Antibody variants against a Paenibacillus HicB family protein

The target is a HicB family protein from Paenibacillus, possibly a single domain of it. The site is a helix bearing both charged and hydrophobic side chains, together with a neighbouring strand and loops.

Target sequence: MSEDLTLLIEEDYAENNFSIYVPELRLSAVGDTEEEALLCAKDLIEISLANNPSQNLYATKVMRIEIPKFTNSFISTAI

Starting antibody Fv: VH: QVQLVQSGAEVKKPGASVKVSCKAFGYTFTDVLIHWVRQAPGQGLEWVGWIDPESGKTNYAQKFQGRVTMTRDTSISTAYMELSRLRSDDTAVYYCARSPKTKFYFGIWGQGTMVTVSS VL: DIQMTQSPSSVSASVGDRVTIACRASESISRSLNWYQQRPGKAPQLLIYAASSLLSGVPSRFSGSGSGTDFTLTINSLQPEDFATYYCQQYSNGIVTFGGGTKLEIK

Backbone model:
Amino acid sequence: MSEDLTLLIEEDYAENNFSIYVPELRLSAVGDTEEEALLCAKDLIEISLANNPSQNLYATKVMRIEIPKFTNSFISTAI
Amino acid sequence: QVQLVQSGAEVKKPGASVKVSCKAFGYTFTDVLIHWVRQAPGQGLEWVGWIDPESGKTNYAQKFQGRVTMTRDTSISTAYMELSRLRSDDTAVYYCARSPKTKFYFGIWGQGTMVTVSS
Amino acid sequence: DIQMTQSPSSVSASVGDRVTIACRASESISRSLNWYQQRPGKAPQLLIYAASSLLSGVPSRFSGSGSGTDFTLTINSLQPEDFATYYCQQYSNGIVTFGGGTKLEIK
Repeated sequence: MSEDLTLLIEEDYAENNFSIYVPELRLSAVGDTEEEALLCAKDLIEISLANNPSQNLYATKVMRIEIPKFTNSFISTAI
Repeated sequence: QVQLVQSGAEVKKPGASVKVSCKAFGYTFTDVLIHWVRQAPGQGLEWVGWIDPESGKTNYAQKFQGRVTMTRDTSISTAYMELSRLRSDDTAVYYCARSPKTKFYFGIWGQGTMVTVSS
Repeated sequence: DIQMTQSPSSVSASVGDRVTIACRASESISRSLNWYQQRPGKAPQLLIYAASSLLSGVPSRFSGSGSGTDFTLTINSLQPEDFATYYCQQYSNGIVTFGGGTKLEIK
């Protein structure tokens, strides 16, 4: 039986690398390529589960929300 | 559950050989390297080498070149380390540990196998 | 082959103390350095990889720093469970070397 985990993948253009966050385990991995980051994330997930086999996974929900469009000439912060 | 389970303790005479096994559970055996690391009583950790279970490729520490052979059987997800021409200073606990193929950190270790070499 | 010099070989400290352990590589290893904790009779356990990245579940009182040749492991506010031996480990060109270890004893 398998379990599915959420991977949030971010390309960091400043560092020219990839970051992966696993919210159910609050776990991060980094790699020079997306493939390397994925392999490291898988390995680190397996380490976490092996070290703490009875741990509860954090509940995760992925949602999208709509926000107002911004222009650089129309946003005012009034007090 | 991801784990590595090693064969039992061995007592050998000088000049003999020993073969220690390391069986992998809970992951795809060919995706990661298996390293062997030993620790003599009261001493630090000493790397012996690694095997890539996918290809069978090995790399040995220079100290063990010519005396160690690492093999695997992918059908039973098991790695082996054989050390020949044993001497008393080979007495140690021998661990297997896994790492990613490109980054050598050891997050999963076997329980260790005590090998005692005595006359 | 790259030599790893770990210091001190032992340290005696009290609960609540800050302890720093150093490793030096004989040539640059960039950030390819890991730290392990080993309790008596147990296999080593990975604490820190890539010089400074804490493994999930490792207490935040542990931190690692350094790049190139000089690296440190710091334990802020030492706890009784931190009594153990600590090892650094480098890798380069398919080869692994461990430091000699630091035994942490509680006064």

Residues are numbered sequentially along each chain, not by an antibody scheme. All structures and outcomes here are computed predictions that have not been checked by experiment.

In the starting design, heavy-chain R98 forms salt bridges with target D43 and E46, and heavy-chain D31 pairs with target K42. Heavy-chain P100, K103, Y105 and I108, all in CDR-H3, lie along the target helix from C40 to I47. Light-chain Y49, L55 and S56 rest against target L44, I47 and L27, respectively. Each variant is made from the best design so far, initially this one, and compared with it. Its mutations are carried forward only if it comes out ahead.

The first variant combines heavy-chain Y105V with light-chain Y49R, and predicted affinity is about the same. Valine gives up the CDR-H3 tyrosine's hydrogen bond to target D43 and its packing against L44 and I47. The framework arginine still lies against target L44 and adds a hydrogen bond to the S28 backbone, so loss and gain may offset each other.

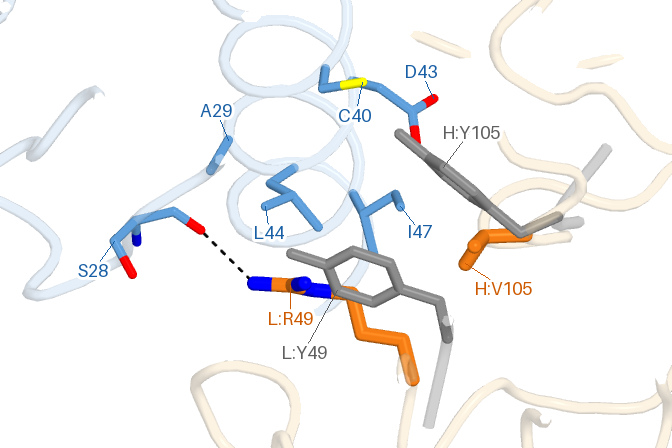
Light-chain Y49R and heavy-chain Y105V, with old side chains in gray, new ones in orange, and target S28, A29, C40, D43, L44 and I47 in blue. The close-ups each come from a single predicted structure, whose polar contacts are dashed; the text goes by what most predictions agree on, which may be fewer bonds.

Pairing heavy-chain Y105V with heavy-chain G107A sends computed binding sharply down. The model cannot place this antibody reliably, so its new contacts are unknown. Besides removing the tyrosine ring, the variant adds a methyl group where CDR-H3 passes close to target I47 and N51. The previous variant tolerates the valine, which casts suspicion on the alanine without isolating it.

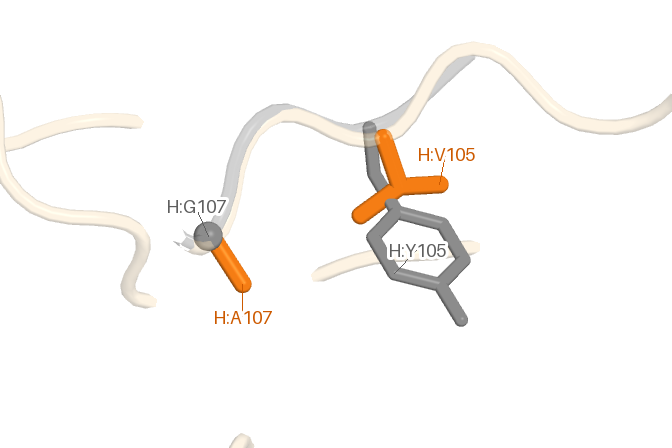
Heavy-chain Y105V and G107A, with the old binder overlaid on the new pose.

With heavy-chain R98Y and Y105H, the antibody is predicted to bind far worse, and no dependable binding geometry emerges. Tyrosine cannot replace the arginine's salt bridges to target D43 and E46, and histidine offers target L44 and I47 a smaller, more polar ring. Either change could be responsible.

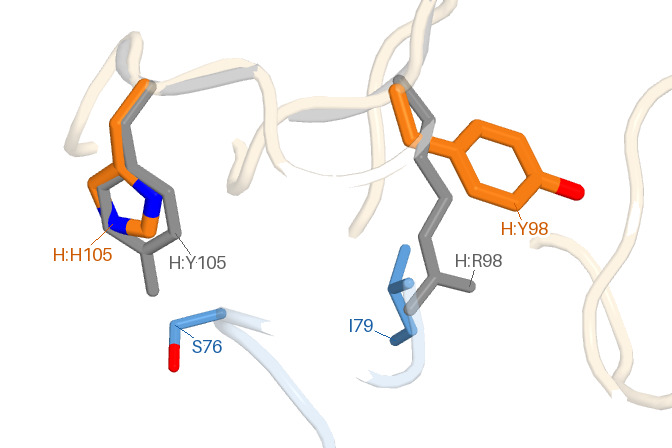
Heavy-chain R98Y and Y105H with target S76 and I79, the old binder overlaid on the new pose.

Heavy-chain T102K together with light-chain L55F underperforms badly in silico. The original CDR-H3 threonine only grazes target E36, whereas the CDR-L2 leucine sits against target I47. A rigid phenyl ring may crowd the helix, or the lysine may disturb CDR-H3, but the modelled complex is too uncertain to tell.

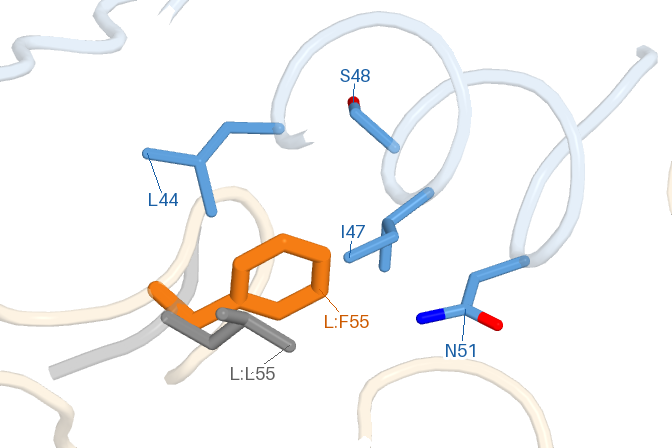
Light-chain L55F with target L44, I47, S48 and N51.

Light-chain I29N leaves predicted affinity essentially unchanged. Neither isoleucine nor asparagine makes a lasting contact with the target from this CDR-L1 position, which probably explains why a switch from hydrophobic to polar matters so little.

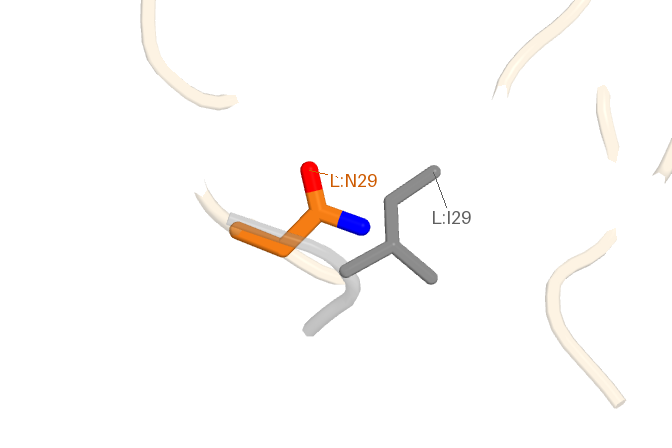
A close view of light-chain I29N.

Heavy-chain Y105I is predicted to bind worse. Isoleucine lacks the hydroxyl and ring with which tyrosine meets target D43, L44 and I47, and the variant settles into no reliable position on the target. In this background the tyrosine may help seat CDR-H3. Valine is tolerated here in the first variant, but there light-chain Y49R may compensate.

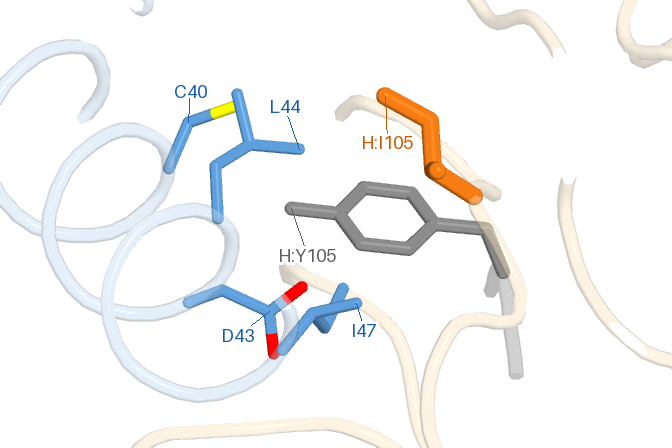
Heavy-chain Y105I with target C40, D43, L44 and I47.

After heavy-chain D31N, computed binding holds level. The CDR-H1 aspartate forms a salt bridge with target K42, while the neutral asparagine only brushes that lysine. The charge pair seems to contribute little, as is common when water competes for both partners.

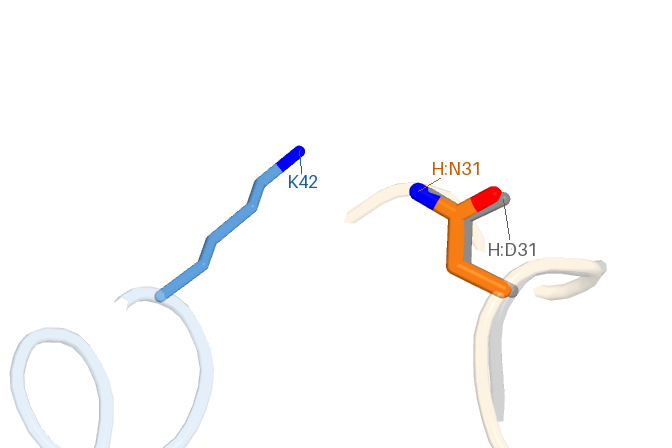
Heavy-chain D31N with target K42.

With heavy-chain P100L, predicted affinity rises. The CDR-H3 proline touches target D43, and leucine keeps that contact while reaching C40, one helical turn away. The added nonpolar packing is a likely reason, though removing proline also frees the loop backbone. The salt bridge from heavy-chain D31 to target K42 disappears, again suggesting that it is dispensable. This variant becomes the best design so far.

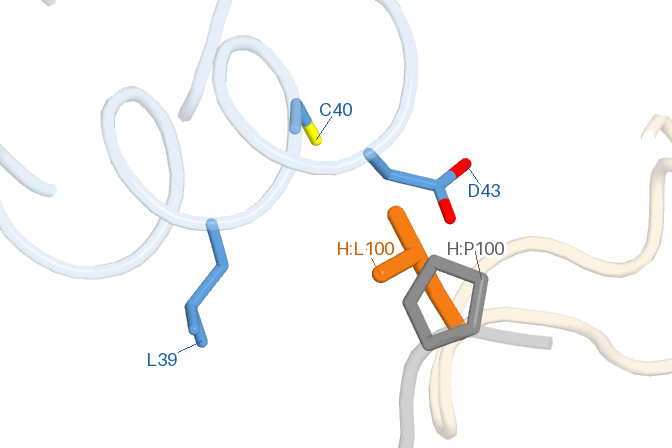
Heavy-chain P100L with target L39, C40 and D43.

Adding heavy-chain V32Y makes no appreciable difference in silico. Valine has no consistent contact with the target from this CDR-H1 position, whereas the longer tyrosine leans on target D43 and hydrogen-bonds to E46. The extra contacts bring no evident benefit, perhaps because stripping water from the acidic groups costs about as much as they return. The mutation is not kept.

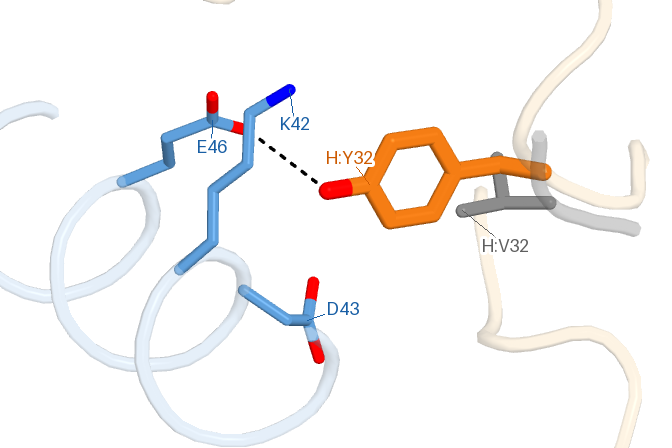
Heavy-chain V32Y with target K42, D43 and E46.

Heavy-chain Y105I, now on the background of heavy-chain P100L, outperforms the best design so far in silico. The isoleucine loses the hydrogen bond to target D43 and only skims L44 and I47, so its own contacts do not explain the result. The gains appear in CDR-L2: light-chain L55 reaches target S48, and light-chain S56 meets target L25 and makes a backbone hydrogen bond to S48. With heavy-chain L100 holding CDR-H3 against the helix, a smaller residue at 105 may let the light chain settle closer. The mutation is carried forward, and its opposite effects in the two backgrounds show how much a substitution can depend on its neighbours.

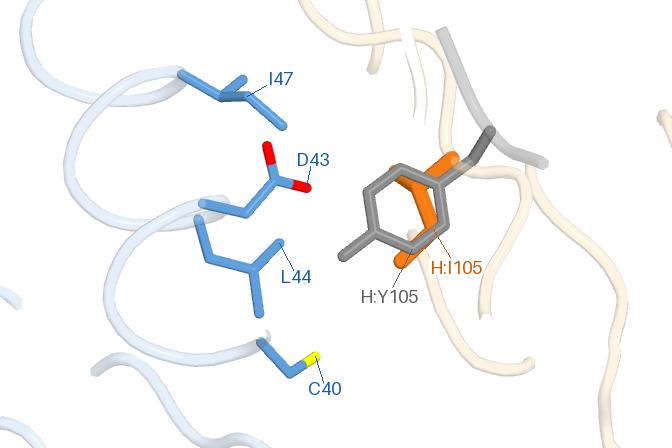
Heavy-chain Y105I with target C40, D43, L44 and I47.

When heavy-chain V32Y is combined with heavy-chain F106L, computed binding goes up. The tyrosine again rests on target D43, while neither residue at CDR-H3 position 106 holds a contact with the target. Elsewhere, heavy-chain L100 extends to target L39, light-chain L46 meets target I47, and the backbone of light-chain G57 hydrogen-bonds to target N52. Heavy-chain K103 leaves target C40, and light-chain S56 loses a hydrogen bond to target S48 while keeping the one from its backbone. Since V32Y alone is neutral in an earlier background, F106L may be adjusting how the two antibody chains sit together, but no variant tests it separately. Both mutations are kept.

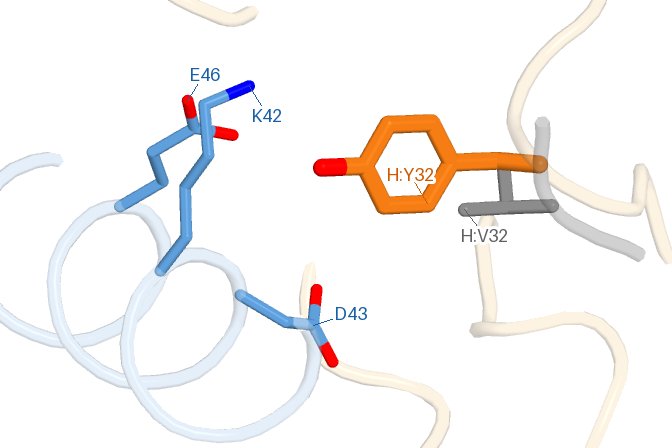
Heavy-chain V32Y with target K42, D43 and E46.

Light-chain Y49K and L55K together make predicted affinity fall steeply. Lysine at 49 preserves what the tyrosine does in this background, bonding to the target S28 backbone and lying against L44. Lysine at 55, however, gives up the leucine's packing with target I47 and S48 for glancing contacts with I47 and N51. Light-chain L46 also parts from target I47, and light-chain S56 loses its packing with target L25 and its backbone bond to S48. New contacts from heavy-chain Y32 to target E46 and heavy-chain K103 to target C40 do not make up the difference. A charge beside hydrophobic I47 is a plausible cause, though the two mutations are not separated.

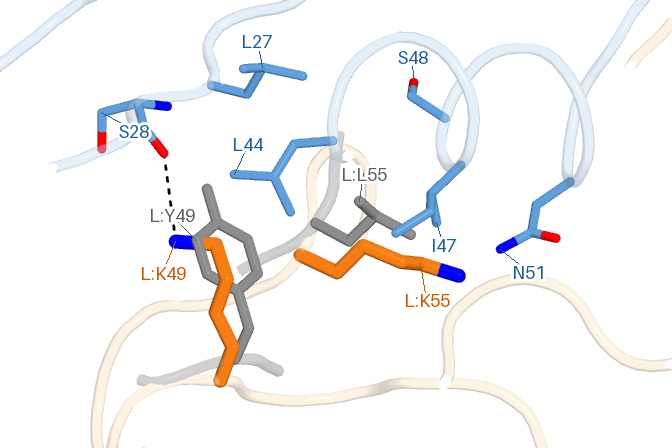
Light-chain Y49K and L55K with target L27, S28, L44, I47, S48 and N51.

Heavy-chain K103R is predicted to bind about as well as the best design so far. Both residues hydrogen-bond from CDR-H3 to the backbone of target V30, and arginine adds a salt bridge to E36 and packing against C40. Light-chain Q45 gains a contact with target N51, while light-chain G57 loses its bond to target N52. These changes may cancel, or the extra charge pair may simply be worth little. Lysine stays.

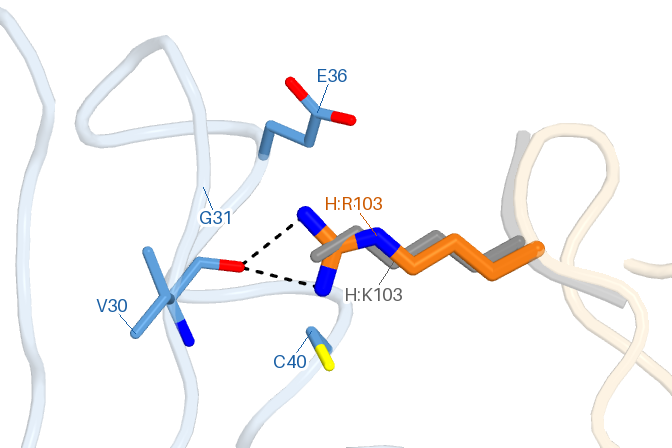
Heavy-chain K103R with target V30, G31, E36 and C40.

The variant carrying heavy-chain R98I and L100H underperforms by a wide margin in silico, and its placement on the target is uncertain. Isoleucine removes the positive charge that pairs with target D43 and E46, and histidine puts a polar ring where leucine covers L39, C40 and D43. Both variants that replace heavy-chain R98 fare very poorly, which suggests that it is an anchor, although each carries a second mutation.

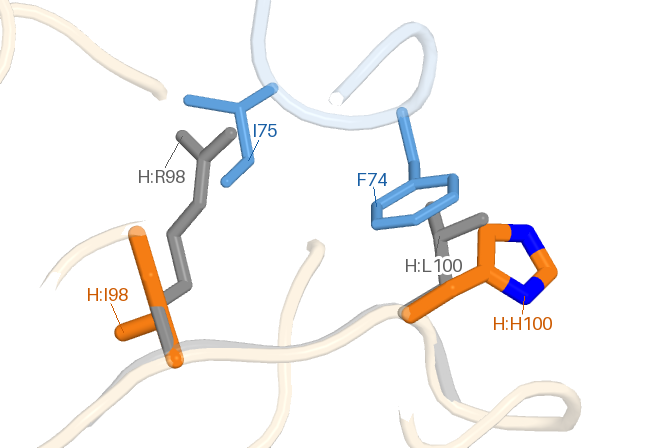
Heavy-chain R98I and L100H with target F74 and I75, the old binder overlaid on the new pose.

With heavy-chain G107D, computed binding goes far down. Glycine makes only light contact with target I47 and N51, and the aspartate variant yields no trustworthy complex to inspect. There may be no room for a side chain here, the loop may need backbone angles that favor glycine, or the charge may be unwelcome near I47.

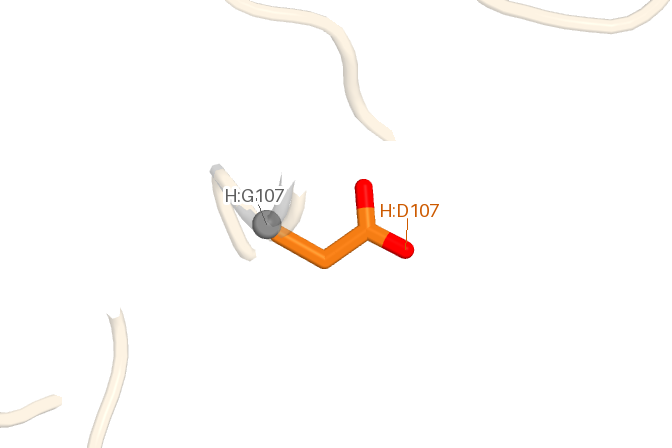
Heavy-chain G107D, with the old binder overlaid on the new pose.

Heavy-chain L100R plus light-chain S56Y is predicted to bind worse. Arginine covers the same target residues as leucine, L39, C40 and D43. In CDR-L2, the serine hydrogen-bonds to the target L25 backbone and to Q55, bonds to S48 through its own backbone, and nestles against L25 and L27. Tyrosine trades that network for packing against target L25, S48, N52, Q55 and Y58 and hydrogen bonds to N52 and N56. Light-chain L55 meanwhile loses target S48, and light-chain G57 loses its bond to target N52. The large ring may displace CDR-L2, though a cost from the arginine cannot be excluded.

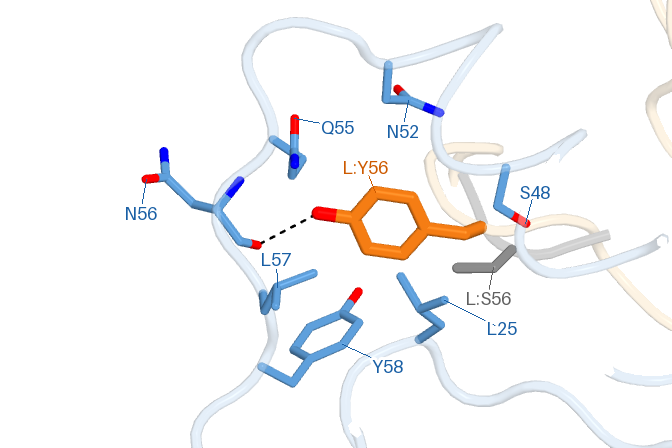
Light-chain S56Y with target L25, S48, N52, Q55, N56, L57 and Y58.

With light-chain S56R alone, predicted affinity falls. Arginine keeps a hydrogen bond to target Q55, adds one to the N56 backbone and lies along L25, S48 and Y58, but lacks the serine's bonds to L25 and S48 and its contact with L27. Heavy-chain T102 gains a hydrogen bond to target E36, while the bond from light-chain G57 to target N52 is lost once more. The likely reading is that a small residue at 56 lets this stretch of backbone lie close to the target.

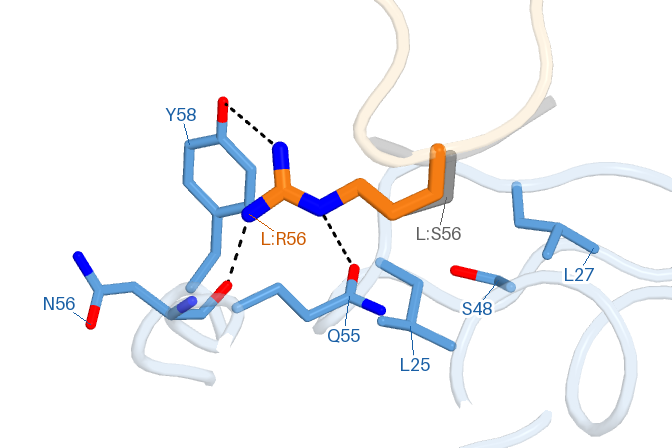
Light-chain S56R with target L25, L27, S48, Q55, N56 and Y58.

Heavy-chain G107A by itself is predicted to bind far worse. One methyl group added beside target I47 and N51 is enough to leave the model without a reliable complex. Because neutral alanine and charged aspartate both do so poorly, tight space or a need for glycine's backbone flexibility is a better explanation than charge. This mutation could also account for the earlier result of pairing it with heavy-chain Y105V.

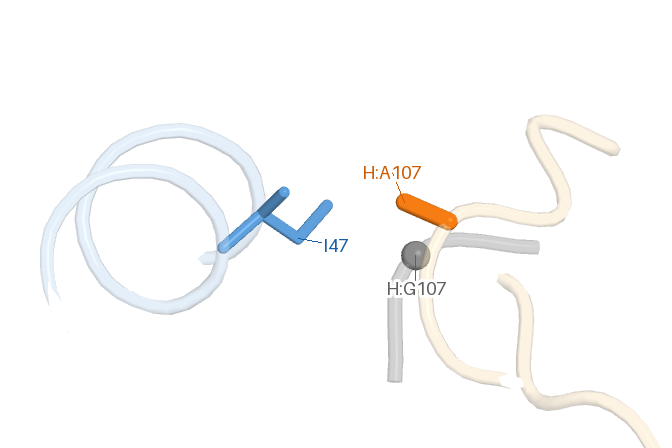
Heavy-chain G107A with target I47.

The best design overall carries heavy-chain V32Y, P100L, Y105I and F106L, with the light chain unchanged. It is predicted to bind far better than the starting design, and its interface is modelled with moderate confidence.

Final antibody Fv: VH: QVQLVQSGAEVKKPGASVKVSCKAFGYTFTDYLIHWVRQAPGQGLEWVGWIDPESGKTNYAQKFQGRVTMTRDTSISTAYMELSRLRSDDTAVYYCARSLKTKFILGIWGQGTMVTVSS VL: DIQMTQSPSSVSASVGDRVTIACRASESISRSLNWYQQRPGKAPQLLIYAASSLLSGVPSRFSGSGSGTDFTLTINSLQPEDFATYYCQQYSNGIVTFGGGTKLEIK

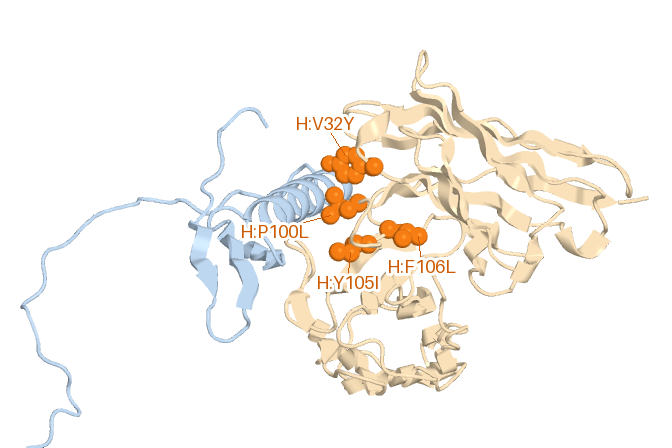
The final complex, with the target in pale blue, the antibody in pale orange and the side chains that differ from the start as orange spheres.

The predictions favor a binder that meets the acidic part of the target helix with a positive charge and its hydrophobic part with aliphatic side chains. Heavy-chain R98 pairs with target D43 and E46, flanked by heavy-chain Y32 and V2, while heavy-chain L100 covers target L39, C40 and D43. Heavy-chain I108 and light-chain L46 and L55 surround target I47, and light-chain Y49 covers target L44. Along the neighbouring strand and loop, hydrogen bonds reach the target backbone from heavy-chain K103 (to V30), light-chain Y49 (to S28) and light-chain S56 (to L25).

The predictions also favor compact residues at several positions: glycine at heavy-chain 107, serine at light-chain 56, and isoleucine over tyrosine at heavy-chain 105 once L100 is present. They argue against adding a side chain at heavy-chain 107 or bulk at light-chain 56 and, on the weaker evidence of paired mutations, against replacing heavy-chain R98 or putting a charged or aromatic residue at light-chain 55. Salt bridges to target K42 or E36 bring little computed benefit.